Side-chain swaps in a minibinder against an AbiEi family antitoxin domain

A leucine in a proline-rich loop marks the site studied here, on the type IV toxin-antitoxin system AbiEi family antitoxin domain-containing protein from Thermoleophilia. The binder is a 63-residue miniprotein with two helices. All structures and binding effects are computational predictions, and none is measured.

Target sequence: MPGFRYTQLAERAAETFGYLTGEDARDLGVPMGTLNALARRGQLERVDHGTYRVPLIPPNRLDPYMLATLWPDRRGRISHESALDLYGISDVNPDKIHITVPAGYRTHREIPPLYVLHREDLQPTDQDSFEGVPVVTATKAIRQAHEQRLRRSLVEQAIDEAARGGWLRRREATQLRAELLGEPVA

Starting binder: QYKIKYSLEELEFLLELFQRLLRRFEQEHEKNGKTSRAFFRARRRQLQRRIEYALKAMKKLKK

The predicted pose of the binder on its target:
């Protein structure tokens, strides 16, 4: 069966649907040459520059979202309308994946046309995980989408559906309606 | 989509990976508690289904 290095890599990869980045290799003390050798042998699959996949781990329907969070050196969280879509709480149809990265994030790589990067230092209370995908909280996503002028009806839908799905407590939903839609607090 | 064919050794490897991931996920949820209950249940069920698949596939290989 696979060696100790491969087992360490696979365990790390399992946390993110089978994907590995150069940051994972550095964290585990595994040289990049080792990742390249594993890819040449077919034990890893290269999916982008600096990103590999463990083929043994089954695909996930949310792979595109996971990959989007990993592309900015694992610093991304699904956000804005894309988070609303991921949570399934509003009838949005974003044609790009919105990703929030730290305010100081820089890269020399071209940003794929499919992605929109938003630079903002998120508070810990803005951060969540949806079925393993790093995402902003439903509250944060609704605020972000509202700030980008999402239609009132879609904001209302997002608040209602987030409450029904257990992403918001009733009090939080009431406060969001008051804050974003001007509704009275009952 | 799972591979068409897994060896018994590969299935044992996958089983261990997903069991460890599930245990860590449950421990983190108990400790932190920030993840919504709906998300926690959905992710746990997803991992449980993967474990069940591996176990069932291993039984088929043993006939």
């Amino acid at each position: 069966m696979p060696g100790f290095r491969y087992t360490q890599l696979a365990e790390r990869a399992a946390e993110t649907f089978g994907y590995l980045t150069g940051e994972d290799a550095r964290d585990l003390g595994v040289p990049m040459g080792t990742l390249n050798a594993l890819a040449r042998r077919g034990q890893l699959e290269r999916v982008d520059h600096g990103t590999y996949r463990v083929p043994l781990i089954p695909p996930n329907r949310l792979d595109p979202y996971m990959l989007a969070t990993l592309w900015p050196d694992r610093r991304g969280r699904i956000s804005h309308e894309s988070a609303l879509d991921l949570y399934g709480i509003s009838d949005v149809n974003p044609d790009k994946i919105h990703i929030t990265v730290p305010a100081g994030y820089r890269t020399h790589r071209e940003i794929p046309p499919l992605y929109v990067l938003h630079r903002e230092d998120l508070q810990p209370t803005d951060q969540d995980s949806f079925e393993g995908v790093p995402v902003v909280t439903a509250t944060k996503a609704i605020r972000q989408a509202h700030e980008q002028r999402l239609r009132r009806s879609l904001v209302e839908q997002a608040i209602d559906e987030a409450a029904r799905g257990g992403w918001l407590r009733r009090r939080e939903a009431t406060q969001l309606r008051a804050e974003l839609l001007g509704e009275p607090v009952a | 989509q799972y591979k068409i064919k897994y060896s018994l050794e590969e299935l044992e490897f996958l089983l261990e990976l997903f069991q460890r991931l599930l245990r860590r996920f449950e421990q983190e949820h108990e400790k932190n508690g920030k993840t919504s209950r709906a998300f926690f249940r959905a992710r746990r069920r997803q991992l449980q289904r993967r474990i069940e698949y591996a176990l069932k596939a291993m039984k088929k290989l043993k006939k």

That leucine is the target's L56. In the starting model, binder Y6 hydrogen bonds to its backbone, while binder E10, F13 and L14 pack against it. Further along the first helix, binder R20 and R24 form salt bridges with target E11 and E15. On the second helix, binder F39 rests on target S129, F130 and W167, and binder R50 hydrogen bonds to the backbone of target P58 and P59. Each step makes swaps in the incumbent, the best binder so far, and is compared with it.

Step 1, A38I+A42Q, is expected to enhance affinity and becomes the incumbent. Both second-helix alanines only graze the target, whereas I38 packs on target G166 and Q42 on target E131. The longer side chains probably bridge gaps that a methyl group cannot, though their separate contributions are unknown.

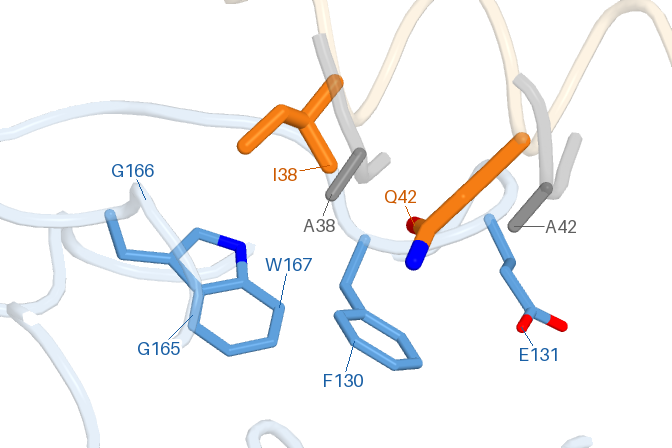
A38I+A42Q near target E131, G166 and W167, with old side chains gray, new ones orange and target residues blue. Only one of the repeated predictions is pictured each time, with dashes for its possible hydrogen bonds; the text goes by what most predictions agree on, which may be fewer bonds.

Step 2, T35I+Q46L, ranks lower and is dropped. In the binder's connecting loop, I35 turns a glancing contact into packing on target S129. L46 loses the glutamine's faint contacts with target F17 and E131, and binder R20 gains packing on target E11. These small changes do not explain the decline.

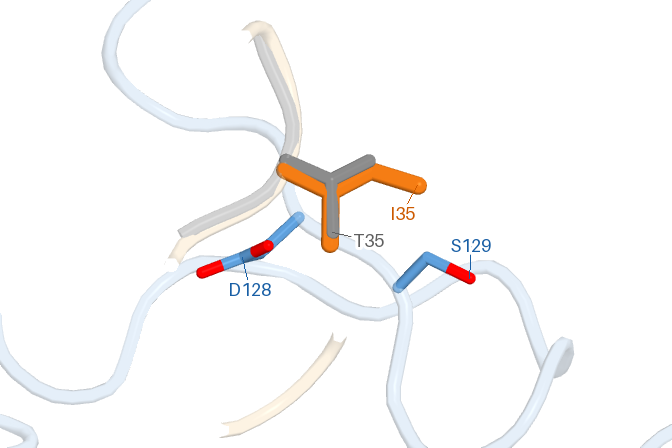
T35I beside target D128 and S129.

With Q1L+F13Y in step 3, predicted binding is weaker. The binder's first residue loses its marginal contact with target P58 and P59. Y13 hydrogen bonds to target T7 but no longer packs on T7 or A10, so the hydroxyl may be a poor trade in this largely nonpolar patch.

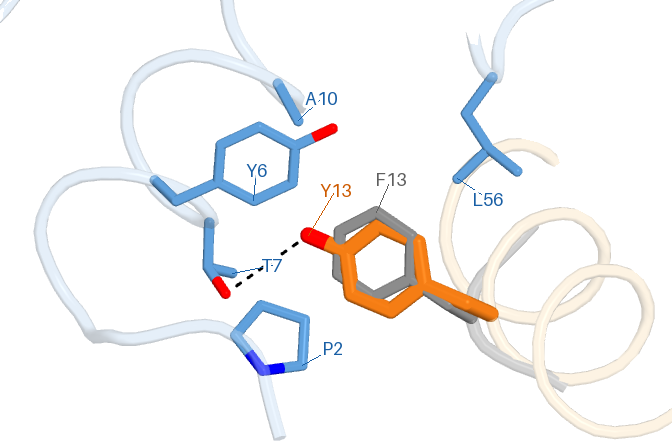
F13Y among target P2, Y6, T7, A10 and L56.

Step 4, Y6F+E10Q+F13Y, scores far below the incumbent. The model cannot place this binder reliably, so its contacts are unknown. All three original residues touch target L56, and phenylalanine lacks the hydroxyl with which binder Y6 can bond to that backbone, a plausible contributor to the loss.

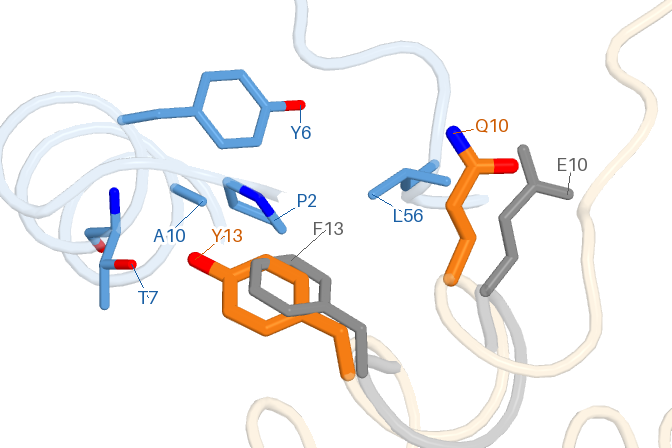
F13Y and E10Q near target Y6, T7 and L56.

F13L+R24L, in step 5, is expected to reduce affinity sharply and also yields no dependable complex. Leucine is smaller than the ring that spans target P2, Y6, T7, A10 and L56, and L24 cannot form the salt bridge to target E15. The effects of the two swaps cannot be separated here.

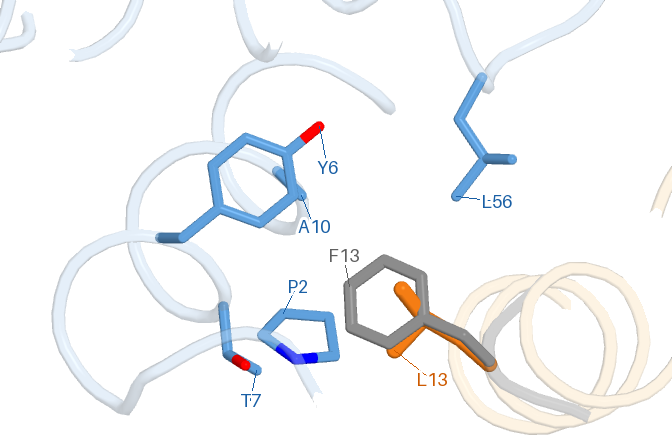
F13L, laid onto the earlier design's pose, near target Y6, A10 and L56.

Step 6, F13Y+L17F+Q46N+R50W, is predicted to bind much worse, with no settled binding mode. A ring at binder position 17 may crowd the space that leucine fills among target A10, E11, A14 and I57. Tryptophan is also unlikely to reproduce R50's backbone hydrogen bonds, but with four swaps the cause stays open.

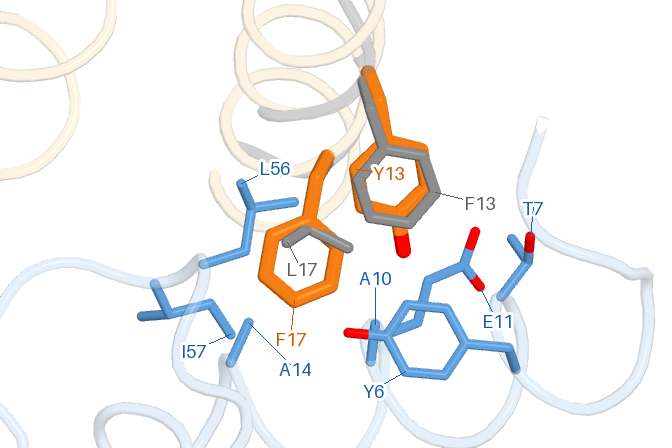
F13Y and L17F, laid onto the earlier design's pose, near target T7, A10, A14 and I57.

Step 7, Q1H+E9D+R20L+I38T, ranks far lower. L20 still touches target E11 but gives up the salt bridge, and T38 contacts target W167 in place of G166. Binder H1 only brushes target E45, D9 leaves target M1, and L17 loses target A14. The missing charge pair is a reasonable suspect, though it is not tested alone.

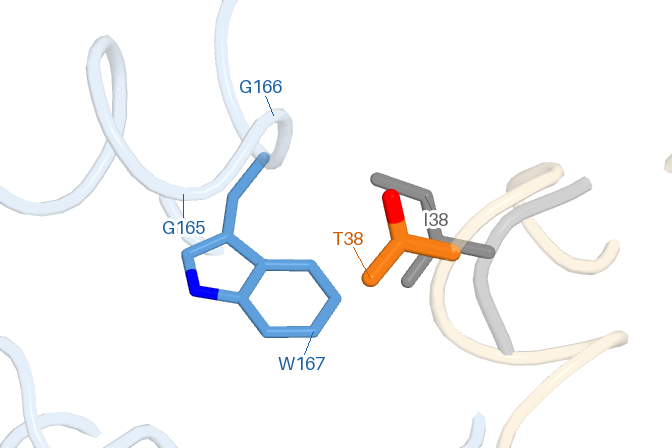
I38T beside target G165, G166 and W167.

For Y2W+Y6F+L17V in step 8, predicted binding is much weaker and the binder's placement is uncertain. The swaps enlarge the ring on target P58, again remove the hydroxyl near the target L56 backbone, and shorten the side chain facing target A10 and I57. Any of them could contribute.

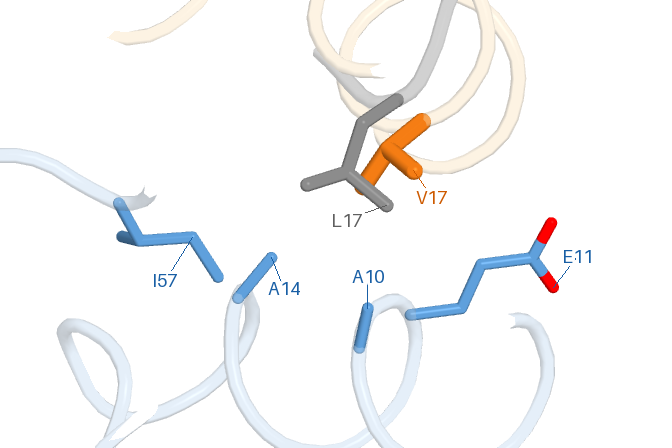
L17V facing target A10, E11, A14 and I57.

Step 9, I4Y+E9D+F13L+F39G, scores far above the incumbent and replaces it. Binder I4 makes no lasting contact, whereas Y4 packs on target P55 and L56. Binder Y2 gains packing on target P59 and a hydrogen bond to the P55 backbone, and binder R24 pairs with target E11.

Other contacts shrink. L13 keeps only target Y6 and L56, D9 leaves target M1, G39 gives up the phenylalanine's broad packing, and binder L17 and F18 lose some of theirs. A firmer hold on the proline-rich loop, or a better fit without two bulky rings, may outweigh these losses. F13L and E9D each appear earlier in much poorer variants, so those results cannot simply be blamed on them.

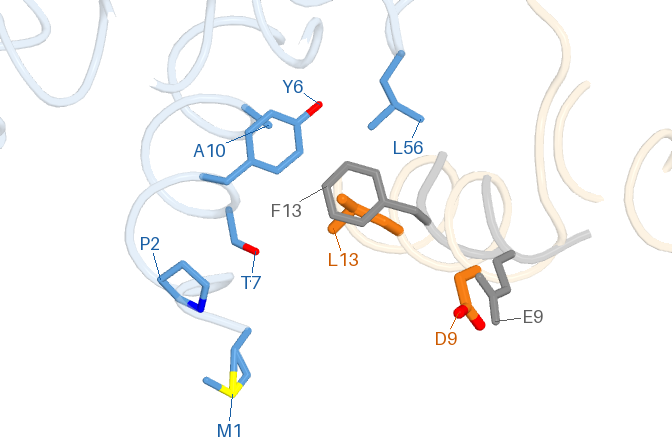
F13L and E9D near target M1, Y6 and L56.

Step 10, Y6R+F18L+Q46N, is predicted to bind worse. R6 keeps the bond to the target L56 backbone and adds packing on P58, but L18 loses a faint contact with target A14 and I57. The shorter N46 no longer makes the hydrogen bond that Q46 now forms with the target E131 backbone. Binder R43 and R50 also lose backbone bonds, to target A14 and P58 respectively, suggesting a looser second helix.

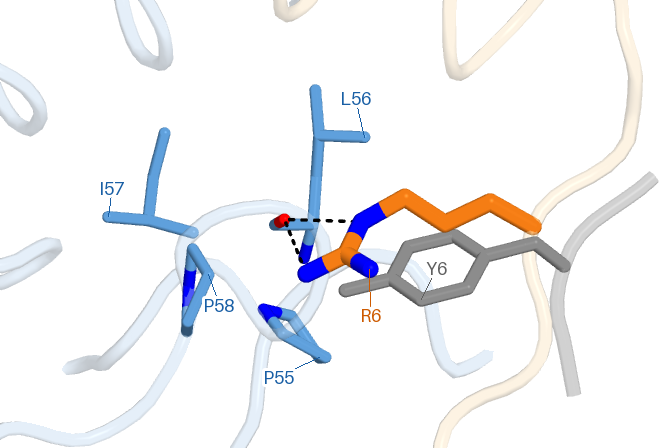
Y6R beside target P55, L56, I57 and P58.

L17P+Q42M+R43I, in step 11, ranks far below the incumbent and gives no trustworthy pose. Proline is likely to disrupt the binder's first helix. The other swaps remove side chains that hydrogen bond to target backbone, Q42 at E131 and R43 at A14 and E15.

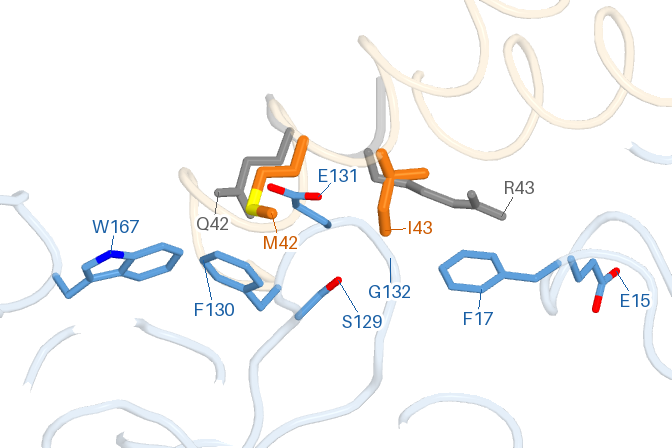
R43I and Q42M, laid onto the earlier design's pose, near target E15, E131, G132 and W167.

With T35I+G39A+R50Y in step 12, predicted binding is stronger, and this variant becomes the incumbent. I35 packs on target D128 and S129, and A39 on target S129 and W167, where their predecessors make only light contact. Y50 keeps the packing on target P58 without the arginine's hydrogen bonds. Binder Y2 and F18 gain packing, while R43 loses its bond to target A14. Closer nonpolar fit probably compensates for the lost bonds, although no single swap can be credited.

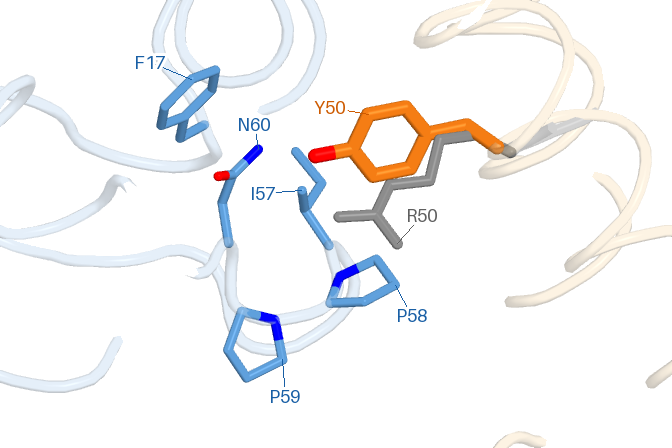
R50Y near target I57, P58 and P59.

Step 13, Q1M+Q46L, scores level with the incumbent, which stays. Binder position 1 remains off the target. L46 packs on target E131 without the backbone hydrogen bond, so that bond appears dispensable in this design.

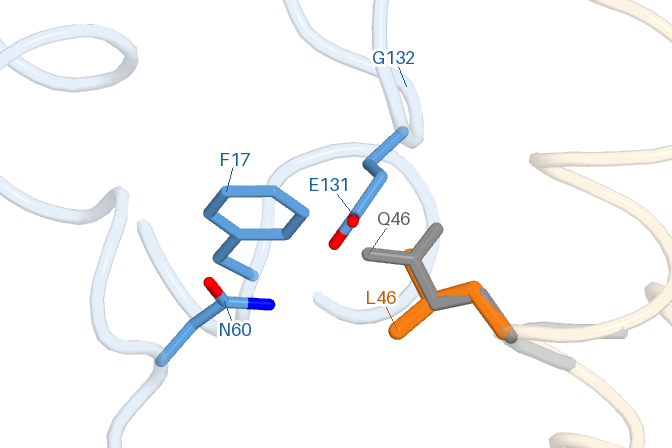
Q46L near target N60, E131 and G132.

Y2S+L14M, in step 14, leaves predicted affinity about the same and is not kept. S2 loses the tyrosine's contacts with target R53, P55, P58 and P59, and binder Y4 and Y6 lose some hold on the same loop. M14 keeps target L56 and trades I57 for P58, which binder F18 also reaches. This repacking may offset the losses.

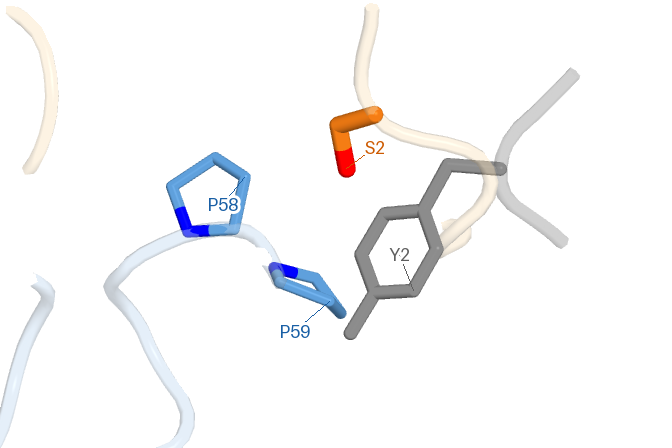
Y2S near target P58 and P59, with the old binder laid onto the new pose.

Step 15, D9E+L14M, also ranks alongside the incumbent without replacing it. E9 merely skims target M1, on which D9 now packs. M14 and binder F18 again reach target P58, while binder Y2 loses target R53 and P55. Methionine seems an acceptable nonpolar substitute at position 14.

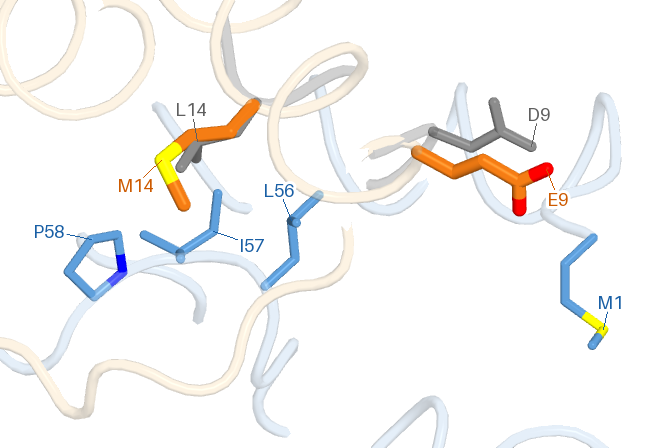
L14M and D9E near target M1, L56, I57 and P58.

Step 16, L17I+A54F+K60E, is predicted to bind about equally well and is set aside. I17 preserves the packing on target A10 and E11, F54 newly reaches target L56 and I57, and E60 stays clear of the interface. Binder E10 and L13 gain contacts, but Y2 again loses target R53 and P55, so gains and losses may cancel.

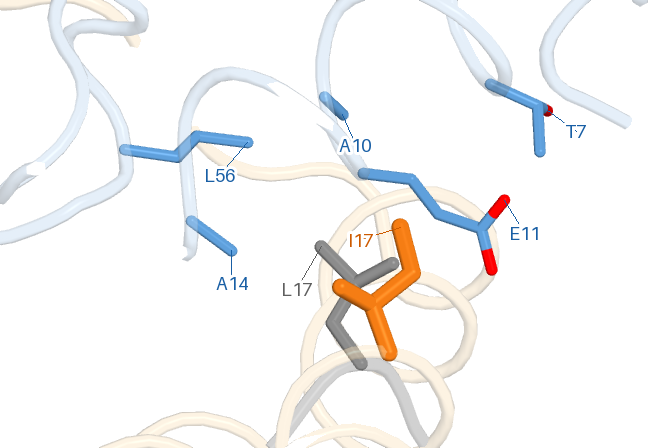
L17I near target A10, E11 and A14.

The best design overall is that of step 12. It differs from the start by I4Y+E9D+F13L+T35I+A38I+F39A+A42Q+R50Y, has a confidently modelled interface, and is predicted to bind far better.

Final binder: QYKYKYSLDELELLLELFQRLLRRFEQEHEKNGKISRIAFRQRRRQLQRYIEYALKAMKKLKK

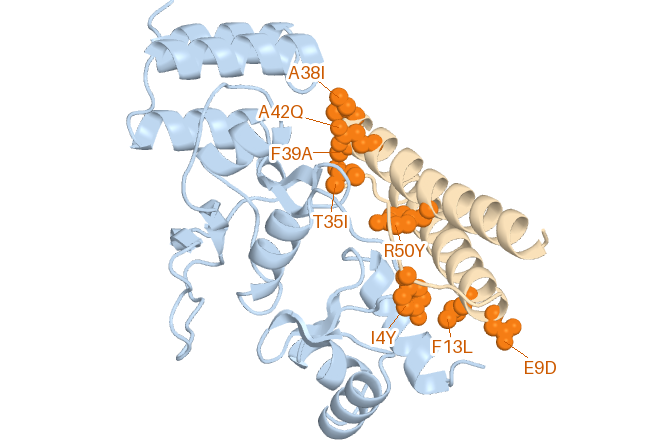
The final complex, with the target pale blue, the binder pale orange and side chains that differ from the start as orange spheres.

The predictions favor a binder that covers the target's P55 to P59 loop with aromatic and aliphatic side chains: tyrosines at binder positions 4, 6 and 50, leucine at 13, and leucine or methionine at 14. Binder Y2 adds contacts but appears replaceable. Along the target's helix, they favor leucine or isoleucine at binder position 17 and arginines at 20 and 24 opposite target E11 and E15. Around target S129, E131 and W167, the preferred set is isoleucine at binder positions 35 and 38, a small residue at 39 and glutamine at 42, with binder R43 bonding to the target E15 backbone.

The swaps to avoid, judging only from combinations, are tyrosine at binder position 13, replacement of binder Y6, proline, phenylalanine or valine at 17, and nonpolar residues in place of binder R20, R24 or R43. Every variant carrying one of these is predicted to bind worse.